Side-chain recognition between a minibinder and a pentapeptide repeat protein

The target was a pentapeptide repeat family protein from an unclassified Synechococcus. Its binding site consisted mostly of loops, where glycines and small hydrophobic residues lay beside polar side chains and accessible backbone.

Target sequence: MAKRIVWLLGVGLALAACSGRARGPSLCVNARQVTAEEVLAAKGKNLSGCQLIGVVLANAKLAGADLGEALVQGGVFLQADLSGANLAGAYVENTAFNGAKLRRANLQKARFPDSSLAEADLTGANLQEADLRRANLRGAILKGAKLEGALTDGETICPDGERGPCRW

Starting minibinder, 67 residues: MKPPYSFQFPKNKFTTKERLAIVQAVYEAKPGETKTKKDDDGKTYTFKDLKISINGVEVPVEVTPVN

Backbone model:
Amino acid sequence: MAKRIVWLLGVGLALAACSGRARGPSLCVNARQVTAEEVLAAKGKNLSGCQLIGVVLANAKLAGADLGEALVQGGVFLQADLSGANLAGAYVENTAFNGAKLRRANLQKARFPDSSLAEADLTGANLQEADLRRANLRGAILKGAKLEGALTDGETICPDGERGPCRW
Amino acid sequence: MKPPYSFQFPKNKFTTKERLAIVQAVYEAKPGETKTKKDDDGKTYTFKDLKISINGVEVPVEVTPVN
């Protein structure tokens, strides 16, 4: 009894210290879903923790946007500008970034199941520990990218168009 | 630039390749034009009158012009 009460109080204090304020002023304090229109209207582009479900953001100007730990499902970011964006820890499923600009983006520990980065410009991007299994990287530009610990497998399509595991 | 269309894709009905092809066909269409696009699997995507067809069969994707 007392052990559970102390644990709950400790958890409560930690949550209060780490809630929305630790992430800064995100549009999505409680991981709420946002529309493509809300994403495009957001000044400052702090979208950390948001759910982007079925959004179509082709050619969108999202440079420097913060999508850290976001959930992205069924999205289309065709030729979007995500240069310098933060996608660290994002879970990106069934989503297309074909031809997107991701120069110097932070993709550390991001996961891309059933997603496409084909022809994306990932020059200088941080892909350390990213999960690229089942991702399509055909024609992606990885010059200067950090790839230590990135996961690929036989269902990954590597930049040269061959199936993985990828050699960088 | 602002996307000229809003899309509603039904959950779990389309692959990434299919969604990409649909969005490309809509964005490449000129006003009043029927736009047809073929993917590398041989599927044909047609955008006409705010409707999408795959291999001649209309699919349940809602496409709405954005003002």

At the outset, the binder's first helix lay across target residues including Val56, Val76, Leu78 and Asn94, while its first strand and the following loop also met Val56. Each candidate was made from the best design so far, the incumbent, and compared with it. All structures and changes in binding were computed, not measured.

1. V23D was predicted to diminish binding. In the binder's helix, Val23 had rested against target Val56 and Val76. The aspartate variant could not be placed reliably, plausibly because a charged group would give up water beside these valines and find no polar partner.

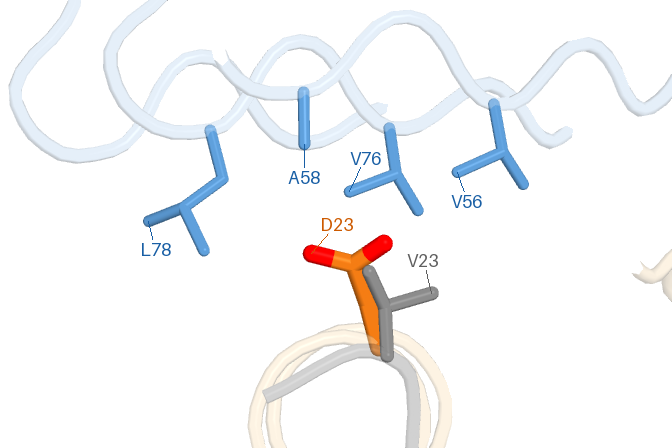
V23D laid onto the incumbent's pose near target Val56, Ala58, Val76 and Leu78, with the old side chain gray, the new one orange and target residues blue. Only one of the repeated predictions is pictured each time, with dashes for its possible hydrogen bonds; the description keeps to bonds found in a majority of the models.

2. With R19H, computed binding went down. The binder's helical Arg19 had touched target Gly74 and hydrogen-bonded to both the backbone and side chain of Asn94. No dependable complex emerged with histidine, which is shorter and usually neutral, and probably could not reproduce those bonds.

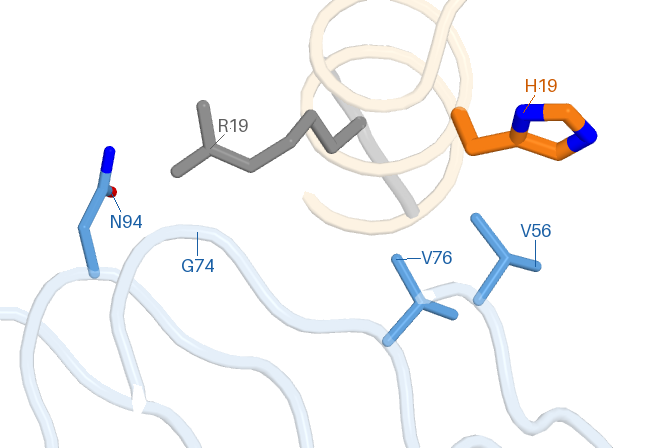
R19H beside target Val56, Gly74, Val76 and Asn94.

3. R19Y also underperformed in silico, and its position on the target was uncertain. Tyrosine reaches farther than histidine, but its rigid ring and hydroxyl seemed a poor substitute for arginine's flexible chain and spread of donors at target Asn94. The starting design remained the incumbent.

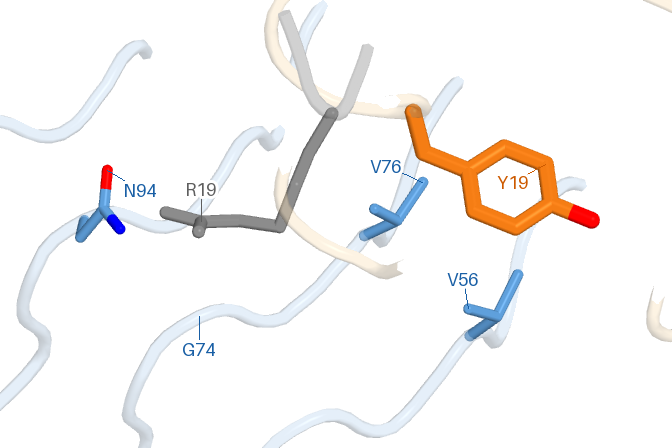
R19Y with target Val56, Gly74, Val76 and Asn94.

4. F7I was predicted to boost binding and was carried forward. On the binder's first strand, isoleucine lay against target Val56 as phenylalanine had, but contacts changed around it. Binder Gln8 gained hydrogen bonds to the backbone of target Ile53 and Gly54, and binder Phe9 formed a backbone-to-backbone bond with Gly54, while binder Pro3 lost its contact with target Leu40. The smaller, strand-favoring side chain may have let this segment settle closer to the target.

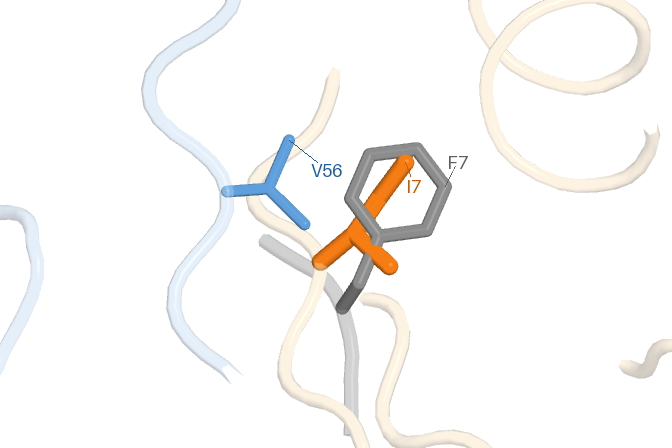
F7I next to target Val56.

5. Predicted binding was far weaker with V23M, for which no trustworthy arrangement was found. Methionine kept the hydrophobic character of binder Val23, but its length probably crowded target Val56 and Val76. Together with the aspartate result, this suggested that both size and polarity mattered here.

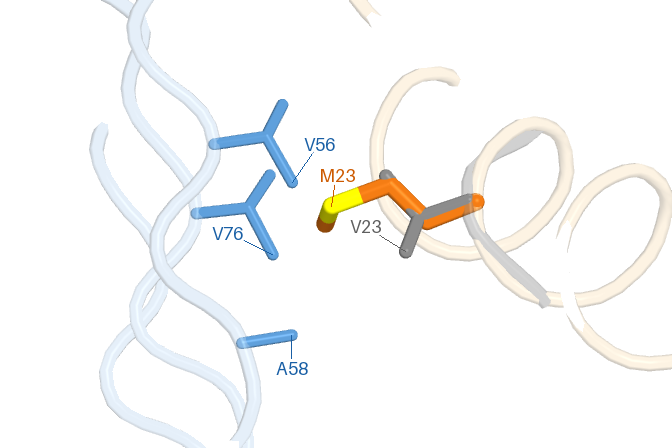
V23M superimposed on the incumbent's pose, with target Val56, Ala58 and Val76.

6. The I7T candidate was predicted to bind more weakly, and its docking was unresolved. Threonine shares the branching of binder Ile7, but is smaller and carries a hydroxyl. The loss of nonpolar surface against target Val56 was the likely cost.

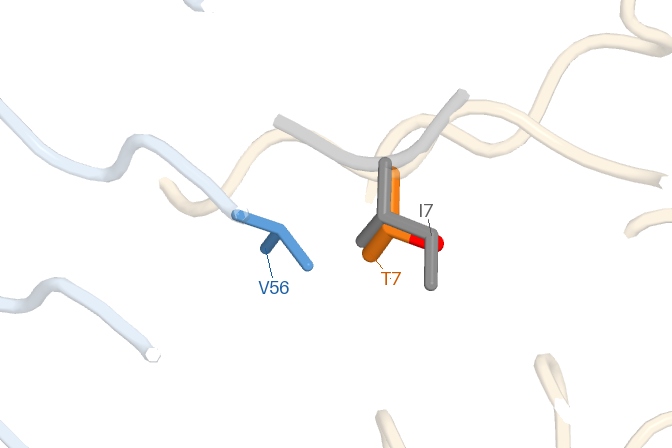
I7T beside target Val56.

7. R19I/P65K sent computed binding sharply down. In the incumbent, binder Arg19 had lain against target Gly74 and Val76, hydrogen-bonding to the backbone of Gly74 and Asn94 and to the Asn94 side chain. Binder Pro65, in the fifth strand, had no lasting contact with the target. The variant gave no reliable complex. Suspicion fell on the loss of arginine, although this candidate could not separate the edits.

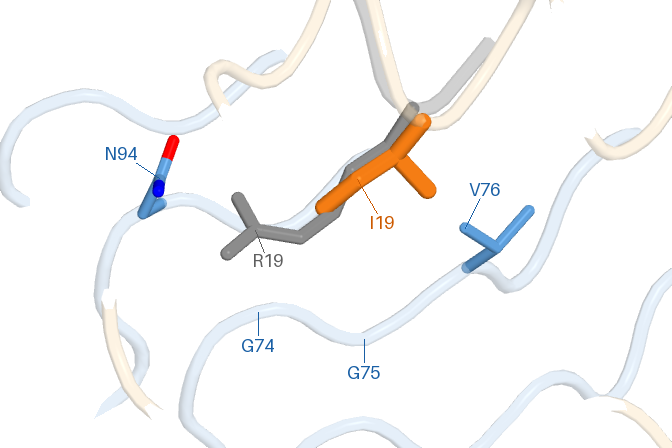
The R19I edit of R19I/P65K, with target Gly74, Gly75, Val76 and Asn94.

8. F9T was predicted to diminish binding greatly, leaving the interface undefined. Binder Phe9, in the loop after the first strand, had covered target Gly54 and Val56 and bonded to Gly54 through its backbone. Threonine could in principle make the same bond, so the missing ring was the more probable cause.

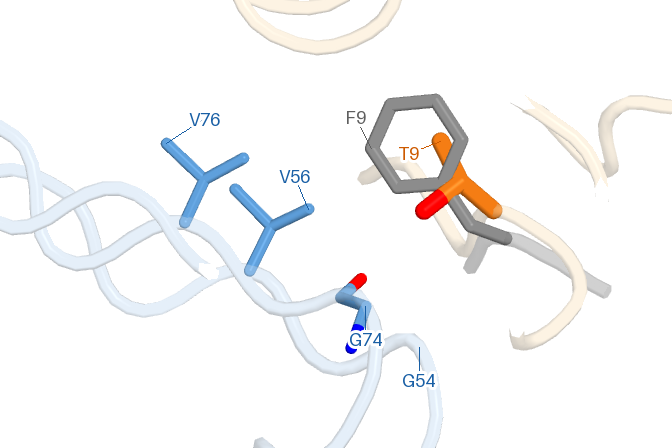
F9T laid onto the incumbent's pose near target Gly54, Val56, Gly74 and Val76.

9. F14Y underperformed by a wide margin in silico and could not be docked with any certainty. The only target contact of the binder's loop residue Phe14 had been a hydrogen bond from its backbone to Asn94. Tyrosine merely adds a hydroxyl to the ring, and the contacts did not explain the result.

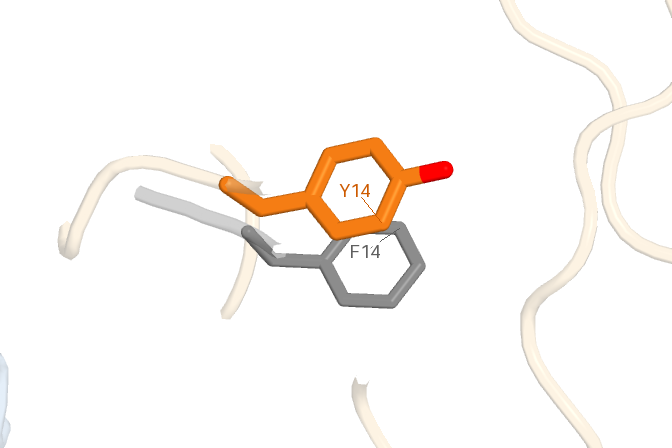
F14Y, with no target residue close enough to be drawn.

10. With R19A, predicted binding was much weaker, and no clear binding mode emerged. A methyl group could replace neither arginine's hydrogen bonds to target Gly74 and Asn94 nor its long packing surface. Since alanine was unlikely to crowd anything, the result pointed to a positive contribution from binder Arg19.

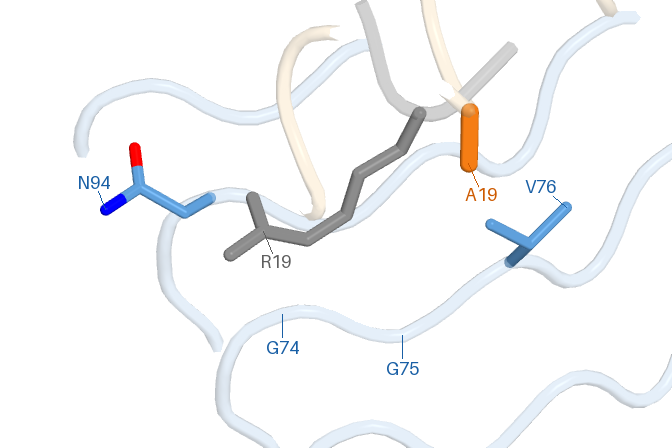
R19A near target Gly74, Gly75, Val76 and Asn94.

11. I7V left computed binding essentially unchanged, and the incumbent kept Ile7. Valine preserved the contact with target Val56, which binder Tyr27 now touched as well. Position 7 appeared to suit a compact, branched hydrocarbon better than an aromatic ring or a polar group.

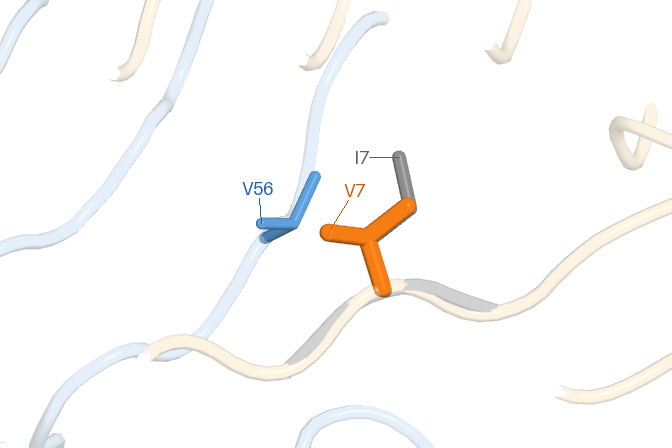
I7V alongside target Val56.

12. The Q8Y/L20N candidate was predicted to bind far more weakly. Binder Gln8 had hydrogen-bonded to the backbone of target Ile53 and Gly54, while binder Leu20, in the helix, had leaned on target Leu78, Ala96 and Asn98. The variant's placement was doubtful. Losing the glutamine amide, making a hydrophobic contact polar, or both could have been responsible.

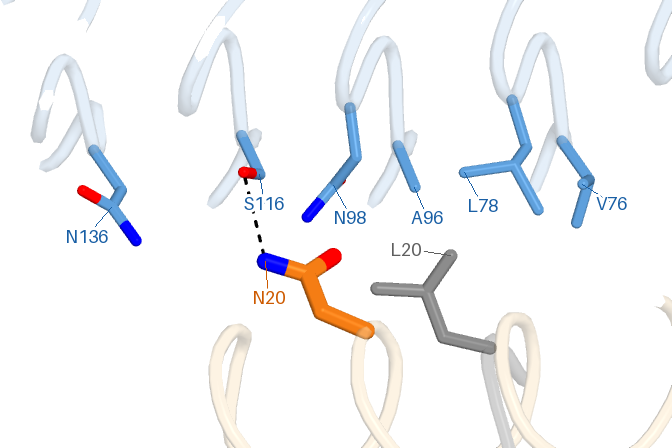
The L20N edit of Q8Y/L20N, with target residues including Val76, Leu78, Ala96 and Asn98.

13. R19I alone made predicted binding far weaker, again without a credible complex. This edit was therefore enough for a large loss without P65K. Isoleucine offered hydrocarbon for target Val76 but no side-chain donor for Gly74 or Asn94. Along with histidine, tyrosine and alanine, it suggested that the position needed both reach and hydrogen bonding.

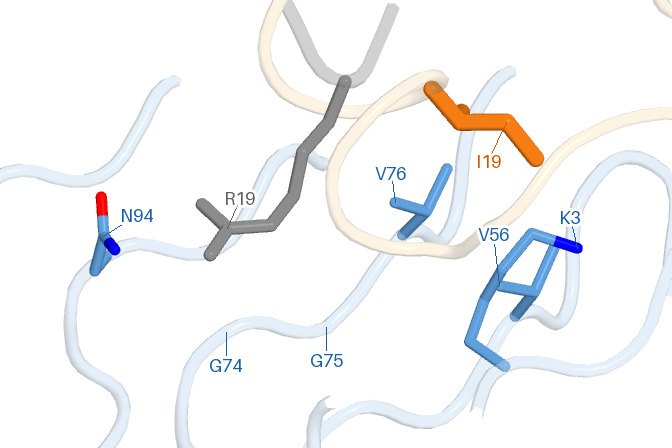
R19I among target residues including Gly74, Gly75, Val76 and Asn94.

14. T16M/Q24F was predicted to boost binding greatly, and both helix edits entered the incumbent. Binder Thr16 had hydrogen-bonded to target Asn94 and the backbone of Asp114, and touched Ala96. Methionine exchanged those bonds for broad packing over Asn94, Thr95, Ala96, Ser115 and Ser116. Binder Gln24 had only grazed target Leu78, whereas phenylalanine settled against it. Meanwhile, binder Phe14 lost its backbone bond to target Asn94, and binder Leu20 lost contact with target Leu78 and Asn98. The added packing apparently outweighed these losses, though neither edit could be credited alone.

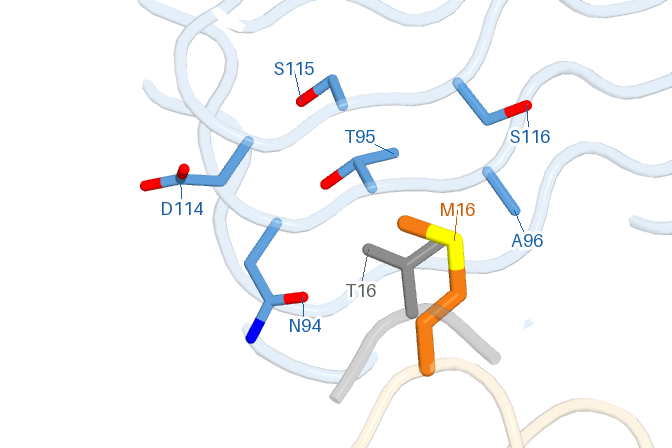
The T16M edit of T16M/Q24F, with target Asn94, Thr95, Ala96, Asp114, Ser115 and Ser116.

15. The L20I candidate was predicted to bind more tightly and became the incumbent. Binder Leu20 had been left touching only target Ala96, while isoleucine reached both Ala96 and Leu78. Binder Arg19 also gained packing against target Val76. Because leucine and isoleucine are isomers, the benefit probably came from the position of the branch and the resulting fit.

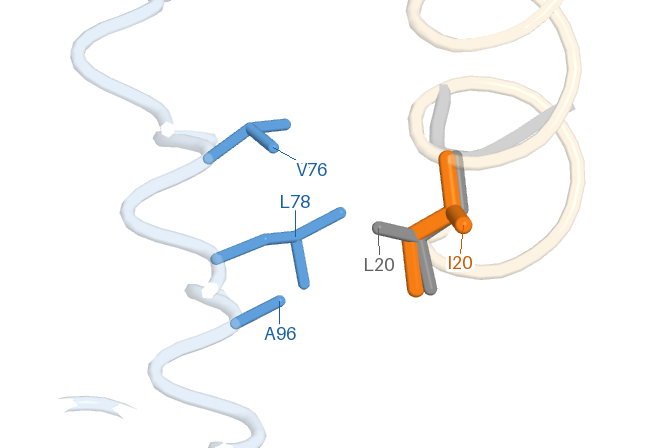
L20I beside target Val76, Leu78 and Ala96.

16. With M16S, computed binding went steeply down, and the bound arrangement became uncertain. Binder Met16 had spanned the target loops bearing Asn94 to Ala96 and Ser115 to Ser116. Serine was presumably too short to cover that surface, and its hydroxyl did not appear to compensate. Met16 was retained.

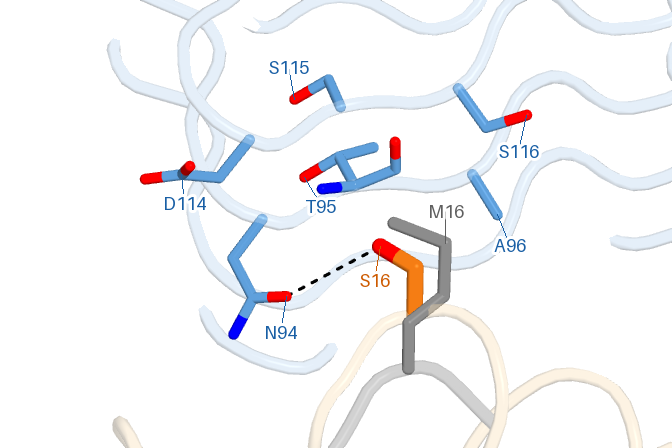
M16S near target Asn94, Thr95, Ala96, Asp114, Ser115 and Ser116.

The best design overall was candidate 15, which carried F7I/T16M/L20I/Q24F. It was predicted to bind far more tightly than the starting design, and its interface was modelled with confidence.

Final sequence: MKPPYSIQFPKNKFTMKERIAIVFAVYEAKPGETKTKKDDDGKTYTFKDLKISINGVEVPVEVTPVN

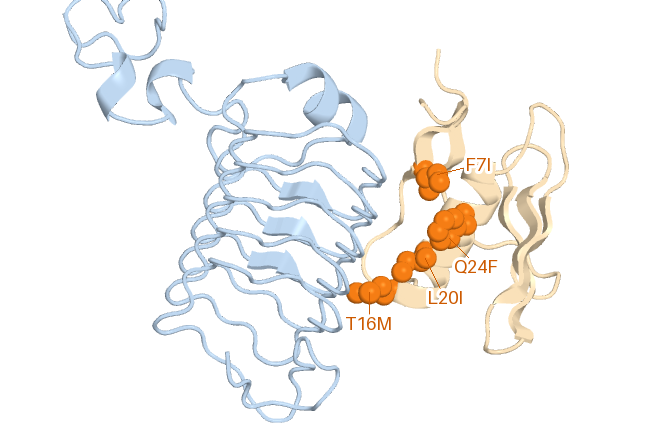
The whole final complex, with the target pale blue, the binder pale orange and side chains that differ from the start as orange spheres.

The predictions favored a binder that combined closely fitted hydrophobic side chains with hydrogen bonds to the target's backbone. Along the binder's first strand and loop, this meant isoleucine or valine at position 7 against target Val56, and the ring of Phe9 over target Gly54 and Val56. Binder Gln8 bonded to the backbone of target Ile53 and Gly54, though it was never edited alone.

On the helix, the favored residues were a long, flexible methionine at 16 across the target loops around Ala96 and Ser115, arginine at 19 for target Gly74 and Asn94, isoleucine at 20 against target Leu78 and Ala96, and a small valine at 23 against target Val56 and Val76. Phenylalanine at 24 met target Leu78, although its separate contribution was unknown. The predictions argued against replacing Arg19, putting small polar residues at 7, 9 or 16, adding charge or length at 23, and substituting tyrosine at 14.